# A nanobody against a Quinella HicB antitoxin: design review

## The starting design and how it sits

The target is a HicB family antitoxin of a type II toxin-antitoxin system from an unclassified Quinella, and the binder is a nanobody of 123 residues.

Target sequence: MKYVYPAIFRKDKEMKDTWCVEFPDVAGAATYGYSLYEALEMAEDALNGIMVMWEDFKAGKSNLPMNNRIVEPTPIEQVKAEPDEFSTSAFVTLIKADTDAYRKLYLNND

Starting design: QVQLVESGGGLVQAGGSLRLSCAASGALLSLAQVTWFRQAPGKEREFVAAVRIYSGLTTYLPSVKGRFTISRDNAKNTVYLQMSSLKPEDTAVYYCGGSLLFYAPKEGDYDYWGQGTQVTVSS

The predicted pose of the binder on its target:
């Protein structure tokens, strides 16, 4: 299936070129990178990975407790990104996932 | 339920190499990521490297990037840490941790732990 979720990127105050990423609507998909490019790559992978786990849980293929950790995407214009105590800047962007393509590439069709 | 067992630690001279293994007794694919941590005496556990089990994507502590390589073999339910260009400051007990989270920087973010393997780098 295809998904689009907003993500908040925060640049760390102390670690050079480090970005922390959180998904307000997708618990457990938070991630980071030691460059903006890496943070984007890791965020896309995290969203695909957790949506696969969620789909498998809903289909009864997994016993992992997903506990309603995923909700409908918040419209990007309603997501506020502000630096926290540990960051110098923040912005919001959209991350997409395609779990059918992801399964084909990494999980051998299941 | 997954149980993790580390192996491959030992004594090595500076500039040398070691390969650590983290063998899972259950399906490795039940985890989002496996991470190597290290702990020197009197210090907190330090993140070293993580691998995403599905994609094989990796993240490294900057001070080990280029020297250490983490990988996984899902068919063998094993995660590896290939360490090269070892330095005395790499001396620690190395632990593998398994998590259902894609961002698990802290010890408390891990559901499964191995018992650790000692790595000692002599000067």
């Amino acid at each position: 299936m295809k998904y689009v979720y907003p993500a908040i990127f925060r640049k760390d105050k102390e670690m050079k070129d480090t970005w922390c990423v959180e998904f307000p609507d997708v618990a457990g998909a938070a991630t980071y990178g030691y460059s903006l490019y890496e943070a984007l790559e890791m965020a896309e992978d995290a969203l695909n990975g957790i949506m696969v786990m969620w789909e498998d849980f809903k289909a009864g293929k997994s016993n992992l407790p997903m506990n309603n950790r995923i909700v409908e995407p918040t419209p990007i214009e309603q997501v506020k990104a502000e630096p926290d105590e540990f960051s110098t800047s923040a912005f919001v962007t959209l991350i997409k996932a395609d779990t059918d393509a992801y399964r084909k590439l990494y999980l051998n069709n299941d | 339920q997954v149980q993790l067992v580390e192996s491959g630690g030992g004594l090595v001279q500076a500039g040398g190499s070691l390969r650590l293994s983290c063998a899972a007794s259950g399906a490795l694919l039940s985890l989002a990521q496996v991470t190597w941590f290290r702990q020197a005496p009197g210090k907190e556990r330090e993140f070293v490297a993580a691998v995403r089990i599905y994609s094989g994507l990796t993240t490294y502590l900057p001070s080990v990037k280029g020297r250490f390589t983490i990988s996984r073999d899902n068919a063998k339910n094993t995660v590896y840490l290939q360490m090269s260009s070892l330095k005395p400051e790499d001396t620690a007990v190395y632990y593998c941790g398994g998590s259902l989270l894609f961002y698990a920087p802290k010890e408390g973010d891990y559901d499964y732990w191995g018992q650790g393997t000692q790595v000692t780098v002599s000067s």

Every structure and binding outcome here is computed, not measured. Residues are numbered sequentially along each chain, not by an antibody scheme.

The binder engages mainly through its CDR2 and CDR3 loops. In CDR2, R52 forms a salt bridge with target D45 and hydrogen bonds to target T31 and the M42 backbone. Binder S55 also hydrogen bonds to D45, binder L57 lies along target E41, M42 and D45, and binder Y54 rests among helical residues nearby. Binder T59 and framework P62 both meet target Y34.

In CDR3, F102 and Y103 make backbone hydrogen bonds with target loop residues G28 and A30, respectively. Each step below modifies the working design, meaning the best so far, and is judged against it.

## CDR2 and the helical face around target D45

Step 1 combines L31W in CDR1, R52F in CDR2 and F102V in CDR3. The variant is predicted to bind far more weakly than the starting design. Binder F52 touches target D45 and G49 but cannot replace arginine's salt bridge or hydrogen bonds. Binder V102 meets only target A29, and the backbone bonds to target G28 and A30 disappear. New contacts, including binder W31 against target L64, do not compensate, though no single substitution can be blamed.

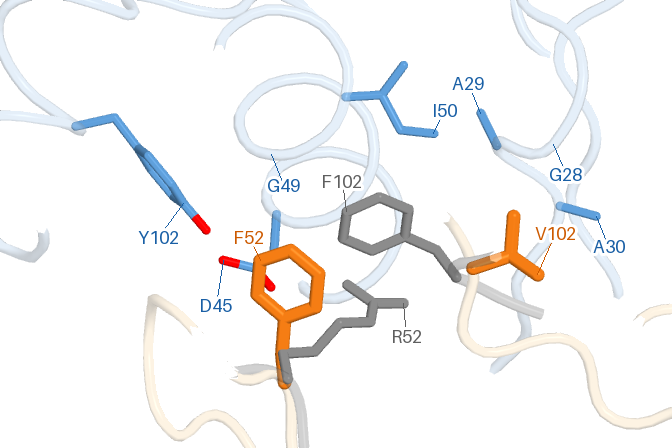
F102V and R52F near target G28, A29, D45 and G49, with old side chains gray, new ones orange and target residues blue. Only one of the repeated predictions is pictured each time, with dashes for its possible hydrogen bonds; only those that persist from model to model count as bonds in the text.

Step 2 introduces Y54L in CDR2, and the predicted result is a steep decline in binding. Tyrosine spans target G49, V52, M53, Y102 and L107, whereas leucine only grazes target Y102 and Y106. The CDR3 backbone bond to target G28 also goes. Hydrophobicity alone seems insufficient for this patch.

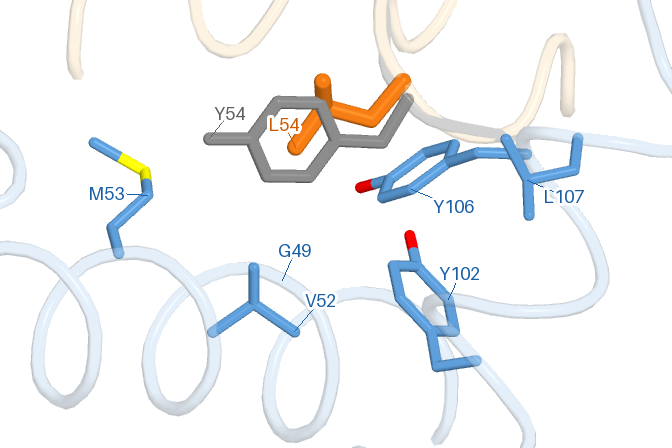
Y54L with target G49, V52, M53, Y102, Y106 and L107.

In step 3, R52N and Y54L, together with L101F in CDR3, are predicted to impair binding severely. The binder cannot be placed reliably, so there are no new contacts to interpret. Y54L is already costly alone, and the effect of L101F remains unknown.

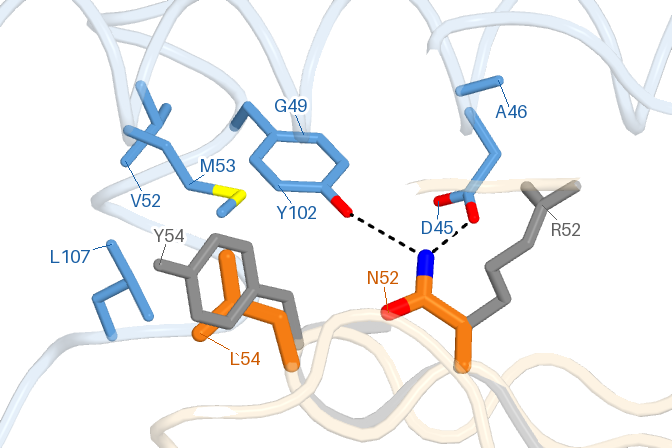
Y54L and R52N near target D45, A46, G49 and M53.

The Y54F variant of step 4 is expected to bind on par with the working design, which keeps tyrosine. Phenylalanine covers the same target residues. Set beside the leucine result, this suggests that the broad aromatic ring does the work and the hydroxyl is dispensable.

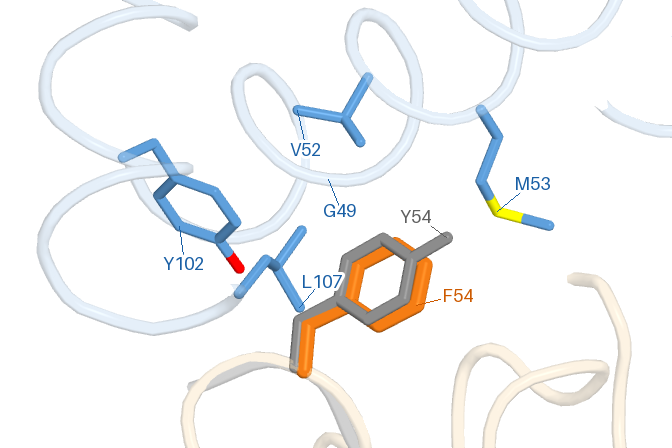
Y54F among target G49, V52, M53, Y102 and L107.

Introduce R52G, as step 5 does, and modelled binding falls sharply. No dependable arrangement of the complex emerges. Glycine removes the whole side chain that links target T31, M42 and D45, which suggests that this link anchors CDR2.

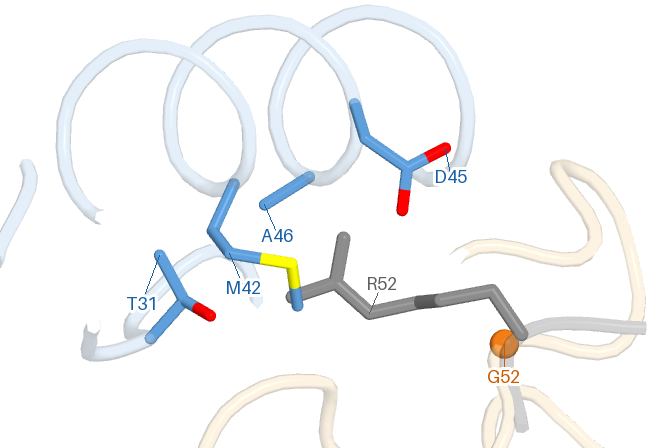
R52G with target T31, M42, D45 and A46.

Swapped into CDR2 in step 6, S55D greatly impairs predicted binding. Serine hydrogen bonds to target D45 and sits against target Y106; with aspartate, the binder's position becomes uncertain. Repulsion between neighbouring carboxylates is a plausible cause, as is the added bulk.

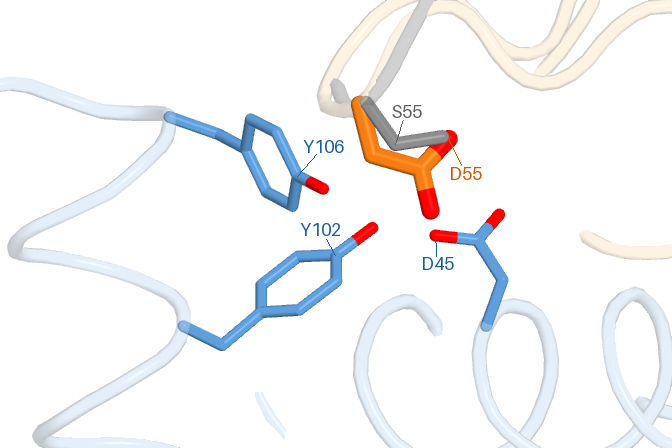
S55D, laid onto the earlier design's pose, beside target D45, Y102 and Y106.

The S55T variant of step 7 is expected to bind much more weakly than the working design. Threonine presses against target D45, Y102 and Y106 but loses the hydrogen bond, and binder L57 leaves target E41. Threonine still has a hydroxyl, so its extra methyl group probably crowds the site.

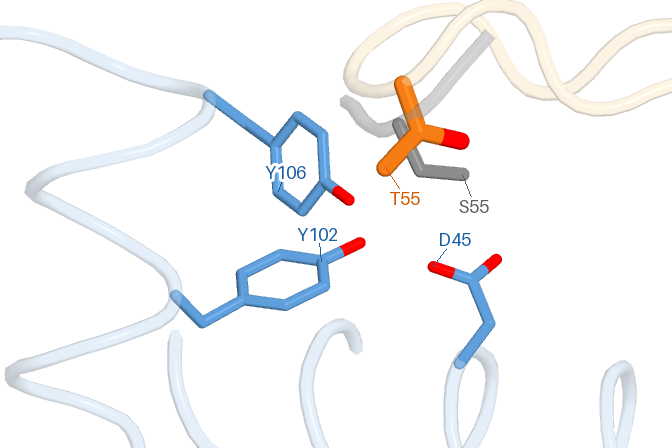
S55T with target D45, Y102 and Y106.

Step 8 makes R52N alone, and what follows is a large drop in computed binding. As with glycine, the binder finds no convincing placement. Asparagine can form hydrogen bonds, but it may be too short to bridge target M42 and D45, and it carries no positive charge.

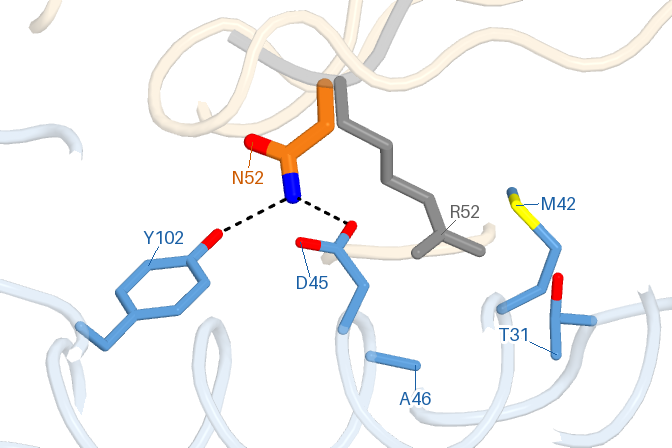
R52N near target T31, M42, D45 and A46.

## CDR3, the target's G28 to Y32 stretch and the adjoining helix

In step 9, the CDR3 substitution F102Y boosts predicted binding and enters the working design. Both residues make the backbone bond to target G28 and lie against target A46, G49 and I50. The added hydroxyl is the only chemical difference, but it has no evident partner, so the contacts do not explain the gain.

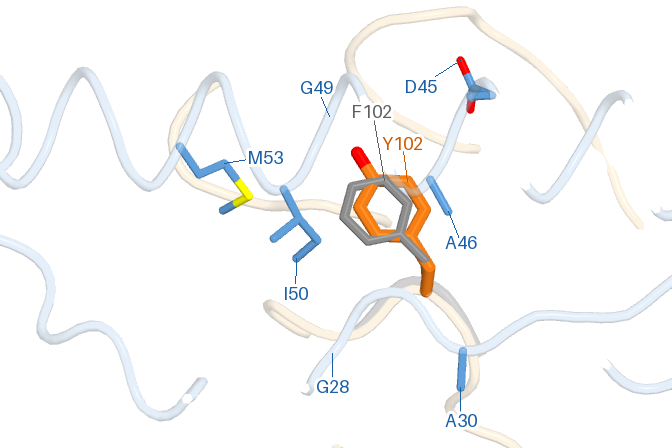
F102Y near target G28, A30, A46, G49 and I50.

Step 10 combines R52H with L100V and A104L in CDR3. The variant is predicted to show stronger binding, and all three substitutions are carried forward. Binder H52 gives up the salt bridge and the bond to target T31, but hydrogen bonds to target D45 and touches M42 and A46. Binder V100 meets target L64 where leucine met P65.

Where alanine had no steady partner, binder L104 covers target C20, A30, T31 and Y32. Framework F47 now reaches target Y32 and Y34, and binder T59 bonds to target E38, although binder Y103 loses its backbone bond to target A30 and binder Y54 leaves target V52. The surface buried by L104 is an attractive explanation, but this step isolates none of the three.

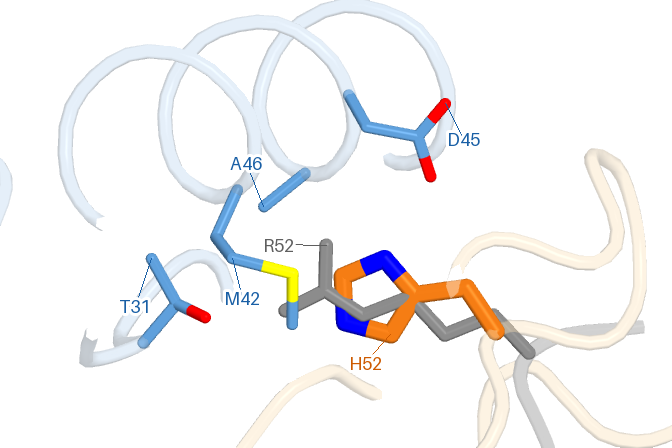
R52H with target T31, M42, D45 and A46.

Step 11 introduces S55I and T58S in CDR2 with V100P in CDR3, and predicted binding declines steeply. The resulting complex is too uncertain to read. Isoleucine removes the hydroxyl that serves target D45 and adds bulk, while proline may distort CDR3. Binder T58 had only marginal contact. Their separate effects are unresolved.

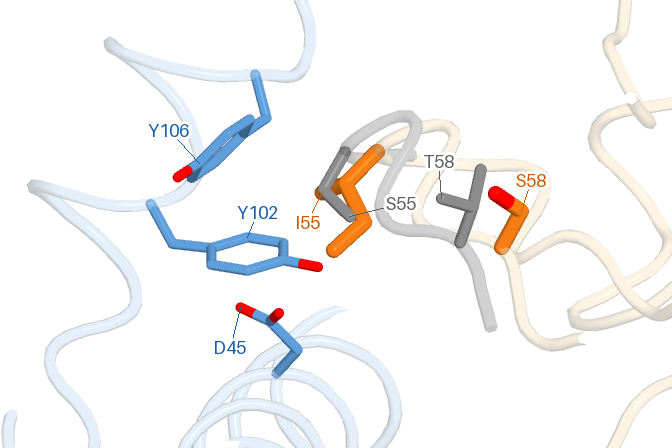
S55I and T58S with target D45, Y102 and Y106.

Placed in CDR3 in step 12, Y103F leaves modelled binding about the same and is not retained. Either ring only brushes target A30 and Y32, so the hydroxyl appears to contribute little in this working design.

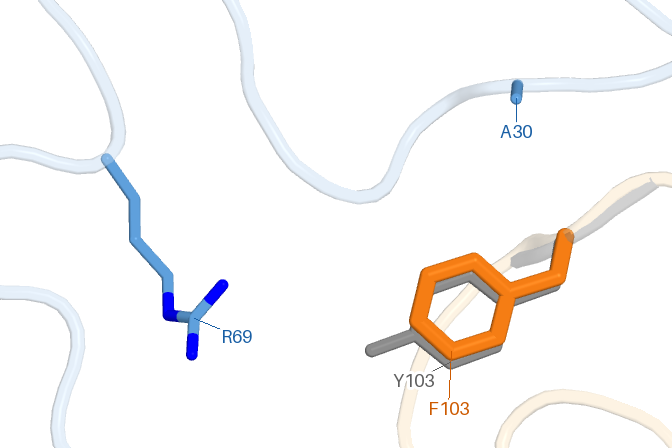
Y103F beside target A30 and R69.

The V100I variant of step 13 is expected to match the working design, and valine stays. Both branched side chains rest against target L64, and the extra carbon finds no new partner.

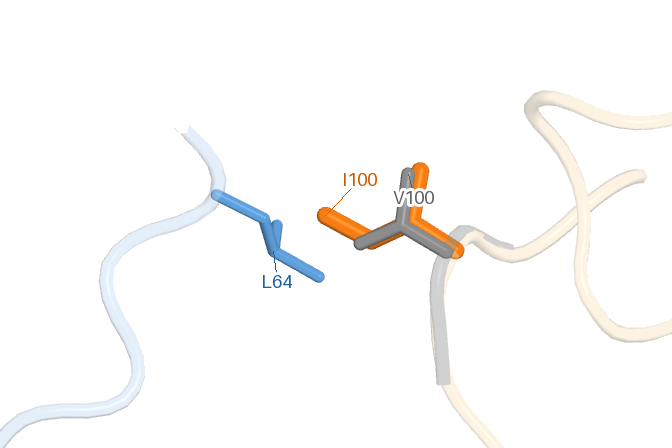
V100I beside target L64.

Introduce Y102L into the binder, in step 14, and the prediction is a large loss of binding. By now this tyrosine makes backbone bonds to target G28 and A30 and contacts target A29, A46, G49, I50 and M53. Leucine merely sits against G28. The ring probably fills the space between the target's loop and helix, holding the binder's backbone where it can pair.

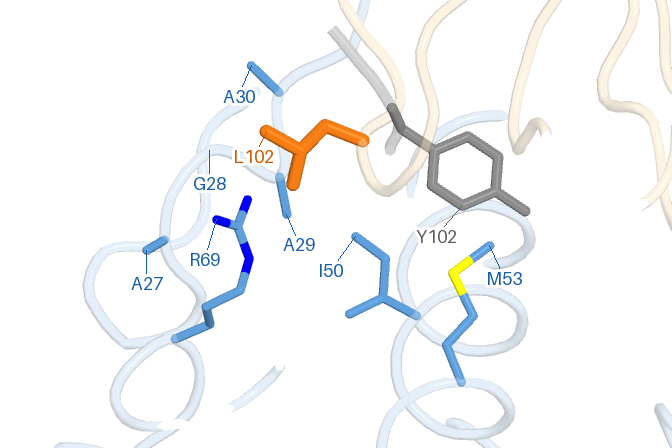
Binder Y102L near target G28, A29, A30, I50 and M53.

## The D45 site and the target loops facing CDR3

In step 15, S55N in CDR2 is computed to impair binding heavily, and the binder has no trustworthy placement. Asparagine is neutral, so charge repulsion cannot account for every loss at this position. A space beside target D45, Y102 and Y106 that is too tight for anything larger than serine fits the results better.

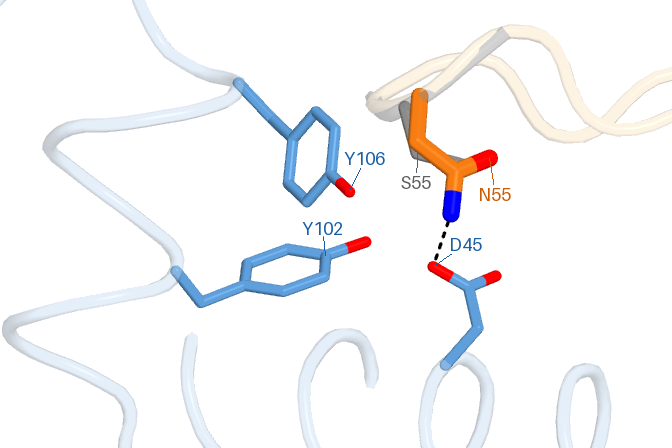
S55N with target D45, Y102 and Y106.

The L101M variant of step 16 is expected to bind about as well as the working design, so CDR3 keeps leucine. Methionine preserves the contacts with target G28 and R69 and extends to target L64 and M66. Why the wider reach brings no benefit is unclear, though ordering a flexible side chain may offset it.

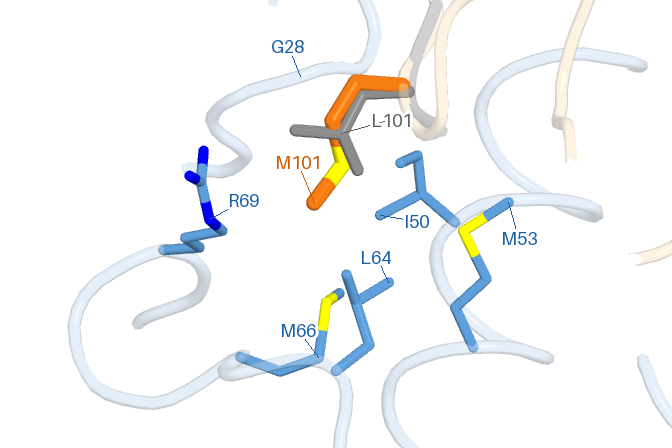
L101M near target G28, L64, M66 and R69.

Step 17 introduces Y103V, which improves predicted binding and is carried forward. Where tyrosine only skimmed target A30 and Y32, valine restores this position's backbone bond to A30. Binder Y54 also regains target V52. Valine favors an extended backbone, so it may help by shaping CDR3 for pairing, which the exchange of one ring for another did not do.

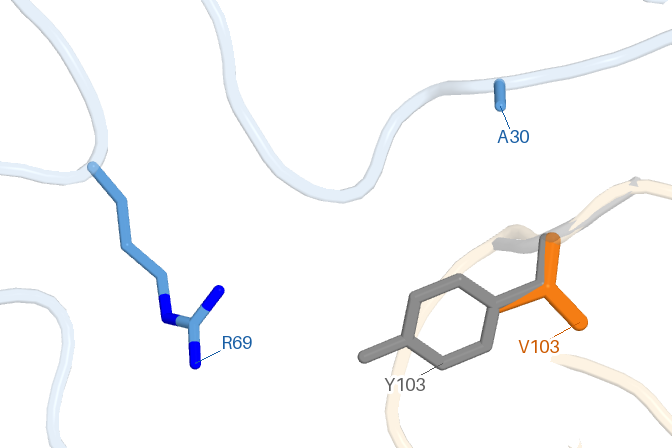
Y103V beside target A30 and R69.

## The aromatic contacts and the CDR2 core

Swapped in together in step 18, L29Q in CDR1, Y54V and Y102F weaken modelled binding. Binder Q29 loses leucine's faint contact with target L107. Binder V54 reaches target Y102, Y106 and L107 but abandons G49, V52 and M53. Binder F102 keeps its backbone bonds and loses target M53. The decline agrees with earlier results at positions 54 and 102, but cannot be divided among the substitutions.

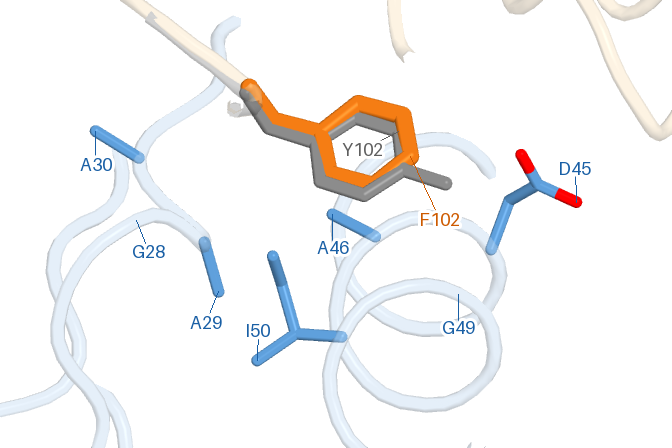
Binder Y102F near target G28, A29, A30, A46, G49 and I50.

Step 19 makes A50V, H52K and S55T, all in CDR2, and the variant is predicted to show weaker binding than the working design. Binder position 50 stays at the fringe of target Y32. Binder K52 bonds to target T31 instead of D45, and binder T59 loses its bond to target E38. This time binder T55 keeps the hydrogen bond to D45, though it again presses against that residue. Crowding and the lost bonds may both contribute.

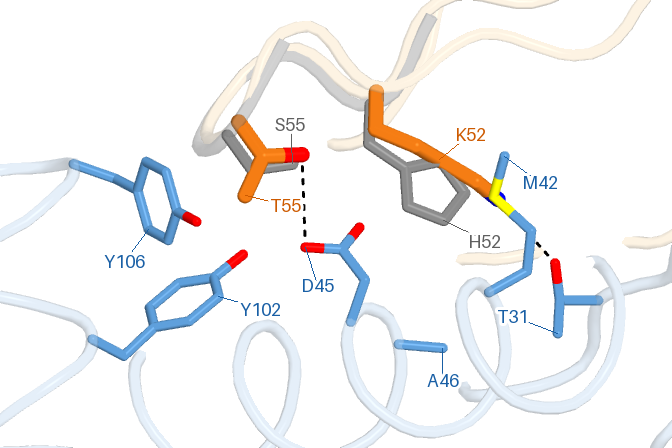
S55T and H52K with target T31, M42, D45, Y102 and Y106.

## The interface as a whole

The best design is the one from step 17, carrying R52H, L100V, F102Y, Y103V and A104L. It is predicted to bind far better than the starting design, and its interface is modelled with confidence.

Final design: QVQLVESGGGLVQAGGSLRLSCAASGALLSLAQVTWFRQAPGKEREFVAAVHIYSGLTTYLPSVKGRFTISRDNAKNTVYLQMSSLKPEDTAVYYCGGSVLYVLPKEGDYDYWGQGTQVTVSS

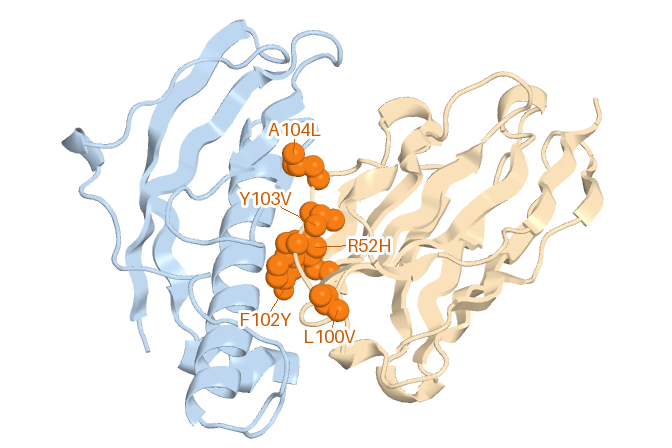
The whole final complex, with the target pale blue, the binder pale orange and side chains that differ from the start as orange spheres.

In CDR2, the predictions favor close hydrogen bonding to target D45. Binder position 52 needs a side chain that engages both D45 and target M42, as histidine and arginine do, and position 55 suits only serine among the residues tried. Position 54 needs an aromatic ring, tyrosine or phenylalanine, to span the helical patch around target M53 and L107. Binder L57, T59 and framework F47 supply supporting contacts that remain untested by substitution.

In CDR3, the predictions favor tyrosine at 102 and valine at 103, with their backbones paired to the target's G28 to A30 loop. Leucine at 104 covers the strand surface at target C20, T31 and Y32, although its benefit, like that of H52 and V100, is seen only in combination. Binder positions 100 and 101 tolerate the conservative hydrophobic exchanges tried.

The changes to avoid, on these predictions, are glycine or asparagine at binder position 52, anything larger than serine at 55, and an aliphatic side chain in place of the ring at 54 or 102.